# Mutating a minibinder against a Glaciimonas phosphatase

The surface in question spans several loops and neighbouring helical segments of a protein-tyrosine-phosphatase from an unclassified Glaciimonas. The binder is a helical miniprotein of 73 residues.

Target, possibly a single domain of the protein: MINTILVLCLGNICRSPMAEGLFKQALPEKKIFSAGITAMVGHPADPFTIEILQQRGIDISEHRGQGLVSWMVSQADLIMTMDIAQKQYVEQKYPSAKGKVFRLGEYANSDIADPYRKDKAAFEQSYTLINAGVEEWVKRLHKIEQPVRPVKKAAHE

Starting binder: QDEIKANLIAQIKFQSKTMTPEQQLETILEMPAELKYFKKWAKEEEGVDLDKNPEKMFKYLLILRKEALEGKI

A model of the two together, with the target as the first chain:
């Protein structure tokens, strides 16, 4: 059972707050939070990230960037990164995270580029890739965690 | 220092909605600039040297957290 999902990017203002909002909307029963490897601590999410999510009914106006620290890694059952370099960094710095760190775009074999300081179109492209990754992970988590009726073992002896 | 203070206070307010005070302390302990400000604040505003009294860090985090939530800092 995956109860806690940690989403990472570099700054914790553009990509990981976007993914966090989408995961929270899809998985309201789970603990979802985000952090940055080189976080812009105390800063709100990027205005484009806030706008794009608000257009989809998700309010992250109260988000503030926070740094990745060791207890977050320990508490997480699943850790999402935006690219392969972030995955490798986390696994090297926190060896105990090996086996639970994956790219958000893992199933599409894609890295999600940093839209920071770019135009809204770059943020919309990031949203498209992030949303696709979130939907794929949510679908797979639902399949794994669905109740399965027991097979009647007496009939198979 | 003013930027570090402002960012730490904003982080504390945000984290207080979803994190325990223990988690907030563990977070600050891994953030050198914010930890340095926290220790400076404790010495200057509360009269406590947290380097010599590390067992008191949680108590003074609770005080700082309360002041941040009340808008007094």
């Amino acid at each position: 059972m995956i109860n806690t999902i940690l989403v990472l990017c570099l700054g914790n203002i553009c990509r990981s707050p976007m993914a966090e909002g989408l995961f929270k909307q899809a998985l309201p029963e789970k603990k979802i939070f985000s952090a940055g490897i080189t976080a812009m601590v105390g800063h709100p999410a990027d205005p484009f990230t806030i706008e794009i999510l608000q257009q989809r009914g998700i309010d992250i106006s109260e988000h503030r960037g926070q740094g990745l620290v060791s207890w977050m890694v320990s508490q997480a059952d699943l850790i999402m990164t935006m690219d392969i370099a972030q995955k490798q960094y986390v696994e090297q710095k926190y060896p105990s995270a090996k086996g639970k760190v994956f790219r958000l775009g893992e199933y599409a074999n894609s890295d999600i580029a940093d839209p920071y300081r770019k135009d809204k179109a770059a943020f919309e492209q990031s949203y498209t890739l992030i949303n696709a990754g979130v939907e794929e992970w949510v679908k797979r988590l639902h399949k794994i965690e669905q109740p399965v009726r027991p097979v009647k073992k007496a009939a198979h002896e | 220092q003013d930027e570090i203070k402002a960012n730490l206070i904003a982080q504390i307010k945000f984290q207080s909605k979803t994190m325990t005070p223990e988690q907030q302390l563990e977070t600050i302990l891994e953030m050198p600039a914010e930890l340095k400000y926290f220790k400076k604040w404790a010495k200057e505003e509360e009269g406590v040297d947290l380097d010599k009294n590390p067992e008191k860090m949680f108590k003074y985090l609770l005080i700082l957290r309360k002041e941040a939530l009340e808008g007094k800092i």

None of these binders has been made or assayed; all structures and binding effects are predictions. Each variant is built on, and compared with, the best design so far, called the working design. Mutated positions belong to the binder, and the residues they contact belong to the target.

## N7L + F14Y

Both positions lie in helix 1 of the starting binder, which has no reliable placement on the target. How is this variant predicted to bind by comparison?

Result: Far more tightly, and it becomes the working design. L7 rests against G42 and H43, and Y14 against E62, H63 and R64. Leucine adds nonpolar surface and tyrosine a hydroxyl beside polar residues, so either may help.

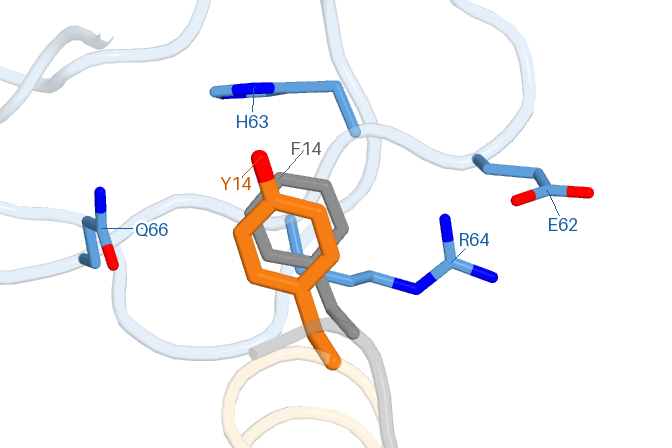
F14Y near target E62, H63, R64 and Q66, with the old side chain gray, the new one orange and target residues blue. These views use one predicted model apiece and draw its polar contacts as dashes; the text counts only contacts that most of the models share.

## Q23I + E26V + E34D

In helix 2, Q23 and E26 lie against W71, and Q23 hydrogen-bonds to Q75 and, through backbone, to W71. E34 in helix 3 grazes V41. Is the predicted effect on affinity positive, negative or null?

Result: Strongly negative, with no dependable binding position. Isoleucine cannot make a side-chain hydrogen bond to Q75, one possible cause among several.

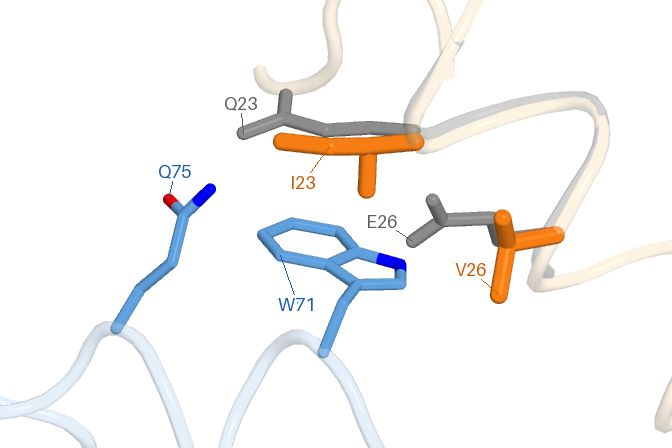
Q23I and E26V overlaid on the working design's pose, near target W71 and Q75.

## Y14F + Q23S + E30Q

Y14 covers E62, H63 and R64, while Q23 engages W71 and Q75. E30 in helix 2 sits against V69 and S70, hydrogen-bonding to the serine's side chain and backbone. Does modelled binding improve?

Result: No, it regresses sharply, and the placement becomes uncertain. A hydroxyl, some reach and a charge disappear together, so blame cannot be assigned.

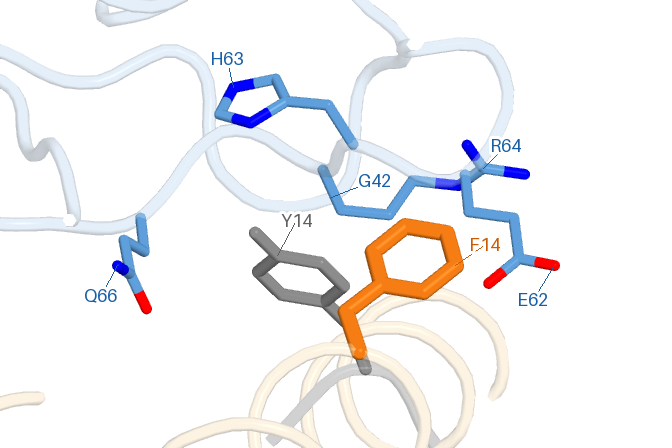
Y14F overlaid on the working design's pose, near target E62, H63 and R64.

## E30D

The glutamate that hydrogen-bonds to S70 keeps its charge but loses one carbon. Is this a predicted upgrade or downgrade?

Result: A large downgrade, leaving no trustworthy docking. Charge alone appears insufficient: the carboxylate probably needs glutamate's length to reach S70.

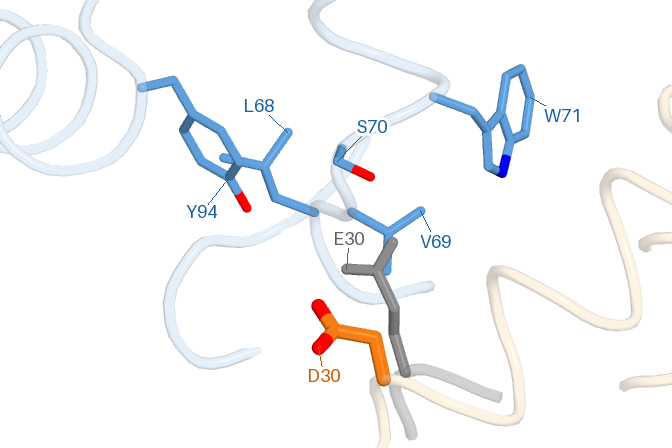
E30D near target V69, S70 and W71.

## Q11G

Q11 in helix 1 contacts V41 and Q66 and hydrogen-bonds to the backbone of G42. How should binding compare without this side chain?

Result: It is predicted to be tighter, and Q11G is carried forward. G11 only brushes G42. Losing contacts does not explain a gain, though removing bulk may let the helix settle more comfortably against the loop.

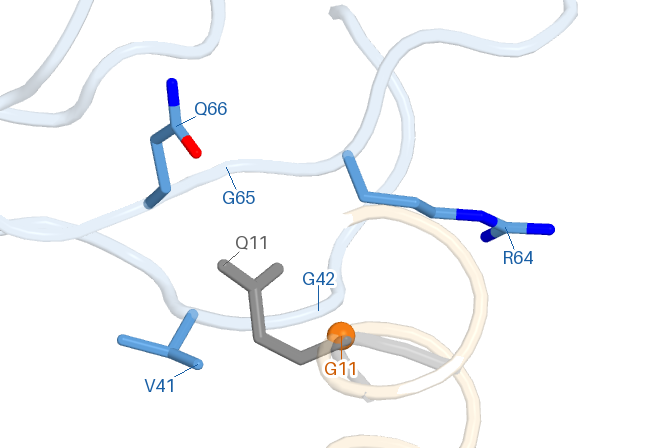
Q11G near target V41, G42 and Q66.

## L7V + K17Y + M31S

L7 rests on G42 and H43, and K17 in helix 1 skims E62. M31, in the loop after helix 2, lies against G67 and V69. Which way does computed affinity move?

Result: Steeply downward. V7 keeps the same partners, but Y17 and S31 make no lasting contact. Binder L8 and E34 gain packing on V41, while binder E30 loses its packing on S70. Weaker support around V69 and S70 may be responsible.

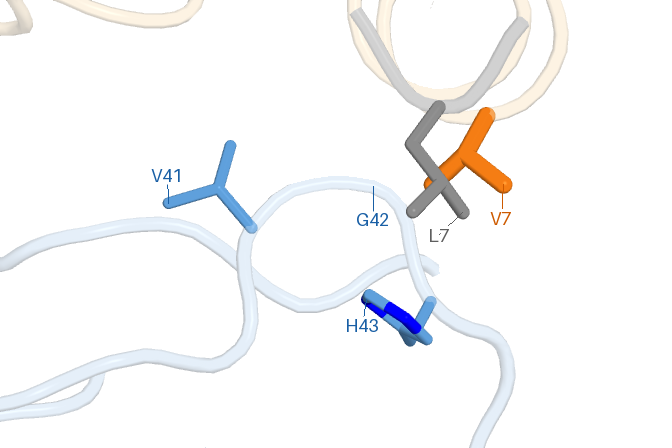
L7V near target V41, G42 and H43.

## Y14H + M31V

In the working design, Y14 now hydrogen-bonds to H63 as well as covering E62, H63 and R64. M31 contacts G67 and V69. Is this variant a predicted improvement?

Result: No, a major regression, without a clear binding position. Both replacements are shorter, and either could fall short of its partners.

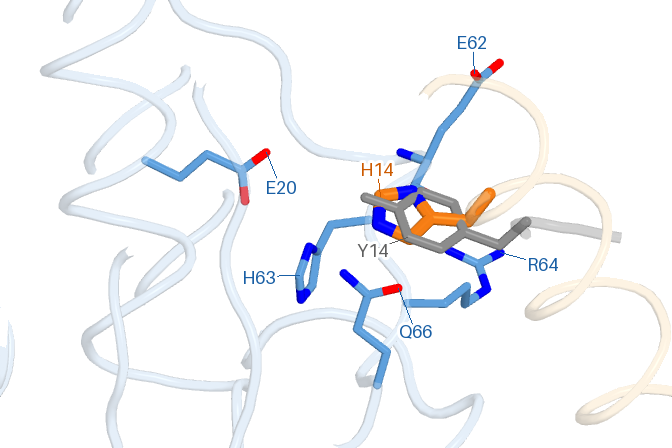
Y14H near target E62, H63 and R64.

## L7A + Q23S + E30N

L7 meets G42 and H43, Q23 meets W71 and Q75, and E30 meets V69 and S70. Would shorter side chains be an upgrade or a downgrade?

Result: A severe predicted downgrade, with the binder no longer reliably placed. Trimming all these sites probably removes both packing and hydrogen bonds, though their shares are unknown.

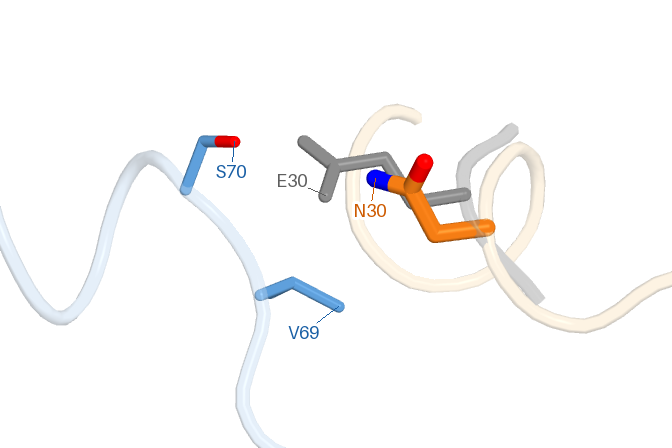
E30N overlaid on the working design's pose, near target V69 and S70.

## E26R

E26 in helix 2 lies against W71, and arginine reverses its charge. How does the variant bind in the model?

Result: Far more weakly, with no settled position. Arginine often pairs well with tryptophan, but here its bulk or charge may disturb the interface or the binder itself. The contacts do not say which.

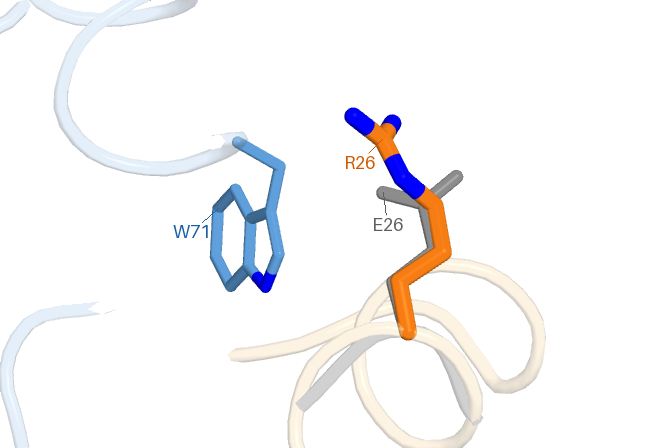
E26R near target W71.

## E30I

A branched hydrocarbon replaces the glutamate beside V69 and S70. Is the expected effect on affinity positive, negative or null?

Result: Very negative, most likely, and the docking is unreliable. Isoleucine might suit V69 but cannot hydrogen-bond to S70. Together with E30D, this suggests that both reach and polarity matter.

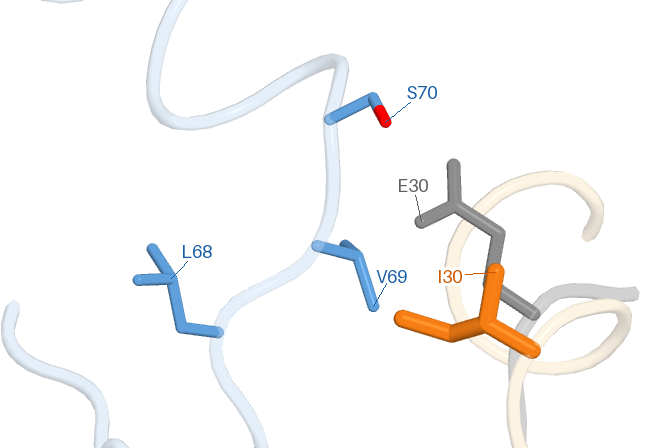
E30I overlaid on the working design's pose, near target L68, V69 and S70.

## L7V + E30A + E34V

L7 contacts G42 and H43, E30 bonds to S70, and E34 lightly touches V41. Do small nonpolar replacements improve predicted binding?

Result: No, it is far worse, and no placement is convincing. Given the single mutations at position 30, losing that glutamate could be enough, so little is learned about the valines.

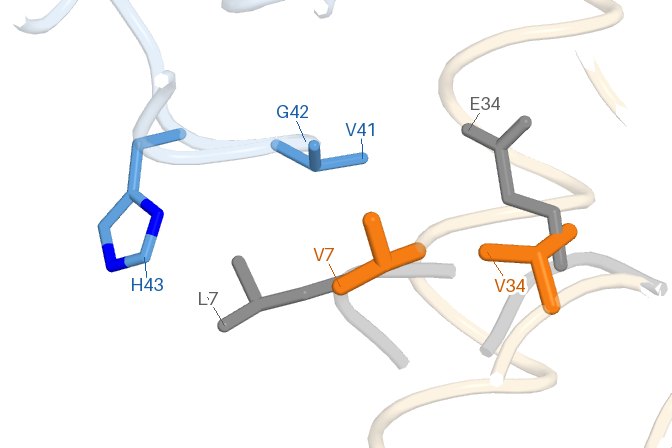
L7V and E34V overlaid on the working design's pose, near target V41, G42 and H43.

## Y14F + M31F

Y14 covers E62, H63 and R64 and bonds to H63, while M31 contacts G67 and V69. Is phenylalanine at both sites an upgrade or a downgrade?

Result: A large computed downgrade, with an uncertain binding position. F14 lacks the hydroxyl and F31 may be too rigid or bulky, but neither effect is isolated.

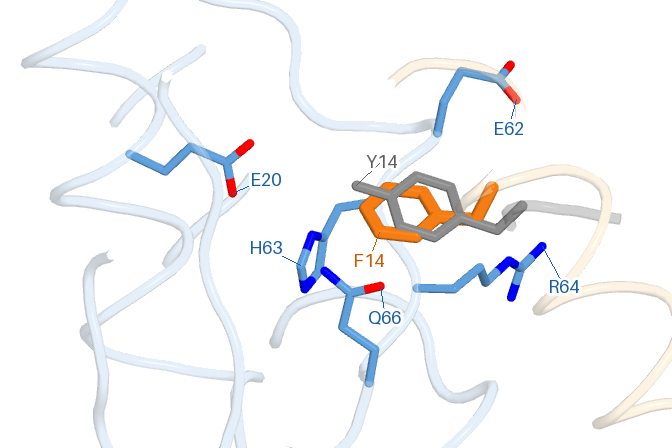
Y14F overlaid on the working design's pose, near target E62, H63 and R64.

## I12F + L29K + M31L

I12 in helix 1 and L29 in helix 2 have no persistent target partners. M31 lies against G67 and V69. How does predicted binding compare?

Result: It is tighter, and all three mutations enter the working design. L31 keeps V69 but leaves G67, F12 and K29 stay off the target, and binder Q15 gains a hydrogen bond to Q66. A subtle repositioning may explain the gain, but no single mutation can be credited.

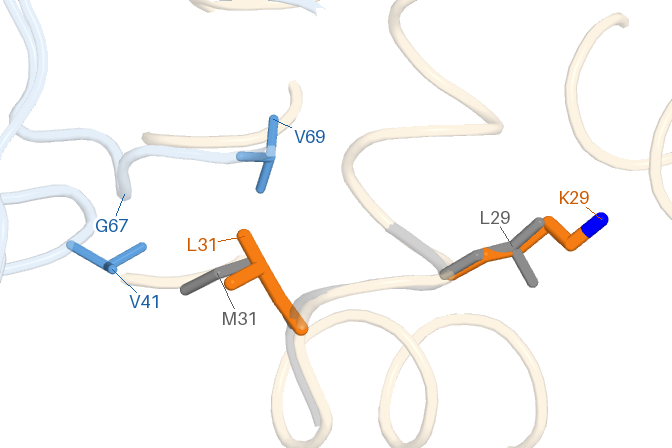
M31L and L29K, with target V41, G67 and V69.

## Q15M + T27S + E67D

Q15 in helix 1 bonds to Q66. T27 in helix 2 rests on V69 and hydrogen-bonds to W71, while E67 in helix 4 has no regular target contact. What is the predicted effect on affinity?

Result: Negative. S27 preserves threonine's contacts and D67 remains off the target, but M15 merely grazes Q66. The lost hydrogen bond is the likeliest cause, though it is not tested alone.

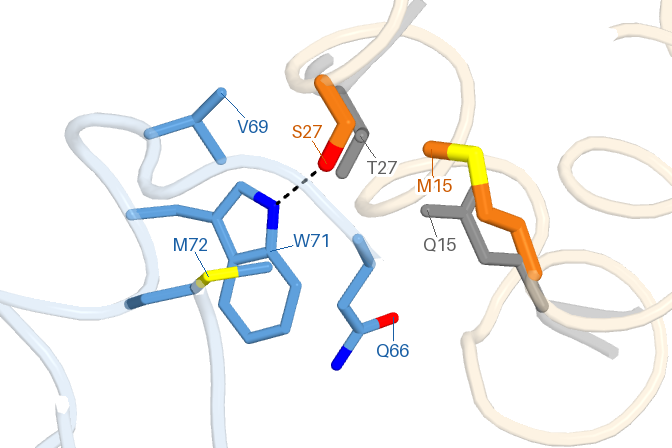
T27S and Q15M near target Q66, V69, W71 and M72.

## M19Q

M19, in the loop between helices 1 and 2, leans on W71. Does glutamine improve modelled binding?

Result: No; it is about the same, and M19 stays. Q19 still leans on W71 and adds a hydrogen bond to Q66, whose benefit may be offset by the cost of shedding water from the amide.

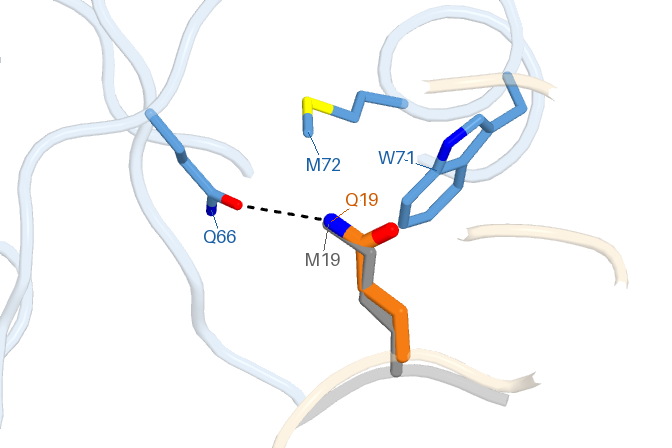
M19Q near target Q66, W71 and M72.

## I4T + I73L

Neither I4 in helix 1 nor I73 at the C-terminus has a stable target contact. Is this an upgrade or a downgrade?

Result: Neither; the prediction is a sideways move, and both isoleucines stay. The replacements also remain off the target, which probably explains the indifference.

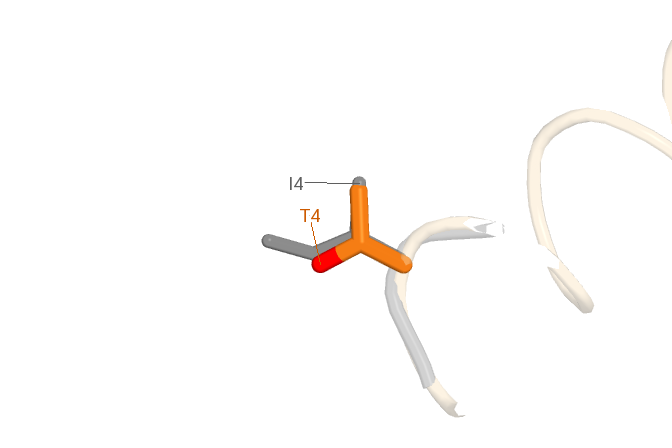
I4T, with no target residue close enough to draw.

## Y14L

Y14 lies across E62, H63 and R64 and hydrogen-bonds to H63. How is the leucine variant expected to bind?

Result: Far more weakly, with no credible placement. This isolates position 14. Since the phenylalanine and histidine variants also fare badly, albeit with other mutations, the site probably favors tyrosine's ring and hydroxyl together.

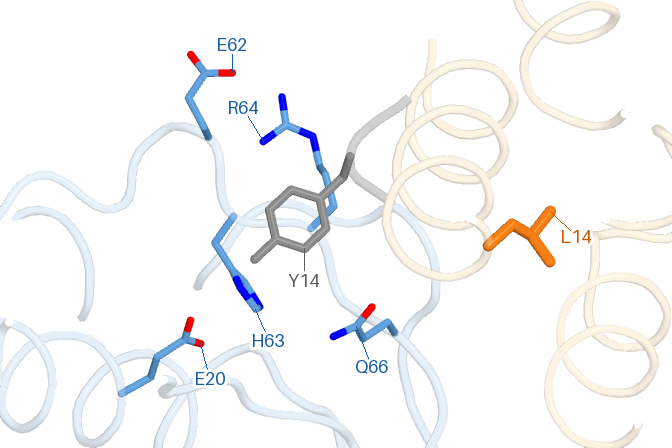
Y14L overlaid on the working design's pose, near target E62, H63 and R64.

## What this target wants

The best design carries N7L + Q11G + I12F + F14Y + L29K + M31L. It has a confidently modelled interface and is predicted to bind far better than the start.

Final binder: QDEIKALLIAGFKYQSKTMTPEQQLETIKELPAELKYFKKWAKEEEGVDLDKNPEKMFKYLLILRKEALEGKI

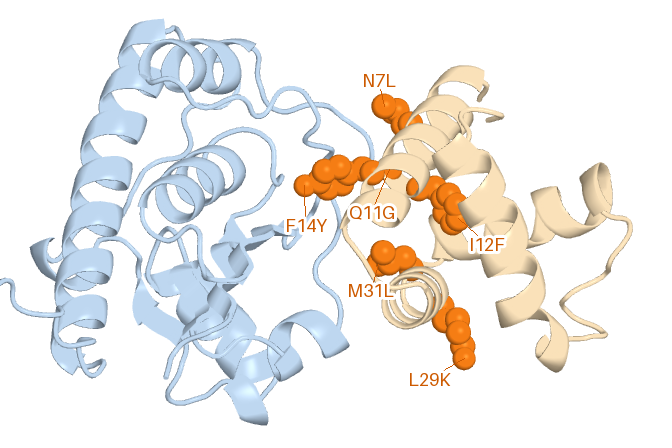
The final complex, with the target pale blue, the binder pale orange and side chains that differ from the start as orange spheres.

The predictions most clearly favor tyrosine at binder position 14, against target E62, H63 and R64, and glutamate at 30, reaching target S70. They also favor glycine over glutamine at 11, and glutamate over arginine at 26, beside target W71.

Evidence from combined mutations supports leucine at 7 against G42 and H43, leucine at 31 against V69, and glutamines at 15 and 23 bonding to Q66 and Q75. T27 links target V69 and W71, while position 19 accepts methionine or glutamine against W71.

The changes to avoid, by these predictions, are shortening E30 or making it nonpolar, replacing Y14, and putting arginine at 26. Extra hydrogen bonds are not automatically rewarded, so fit appears to matter more than adding contacts.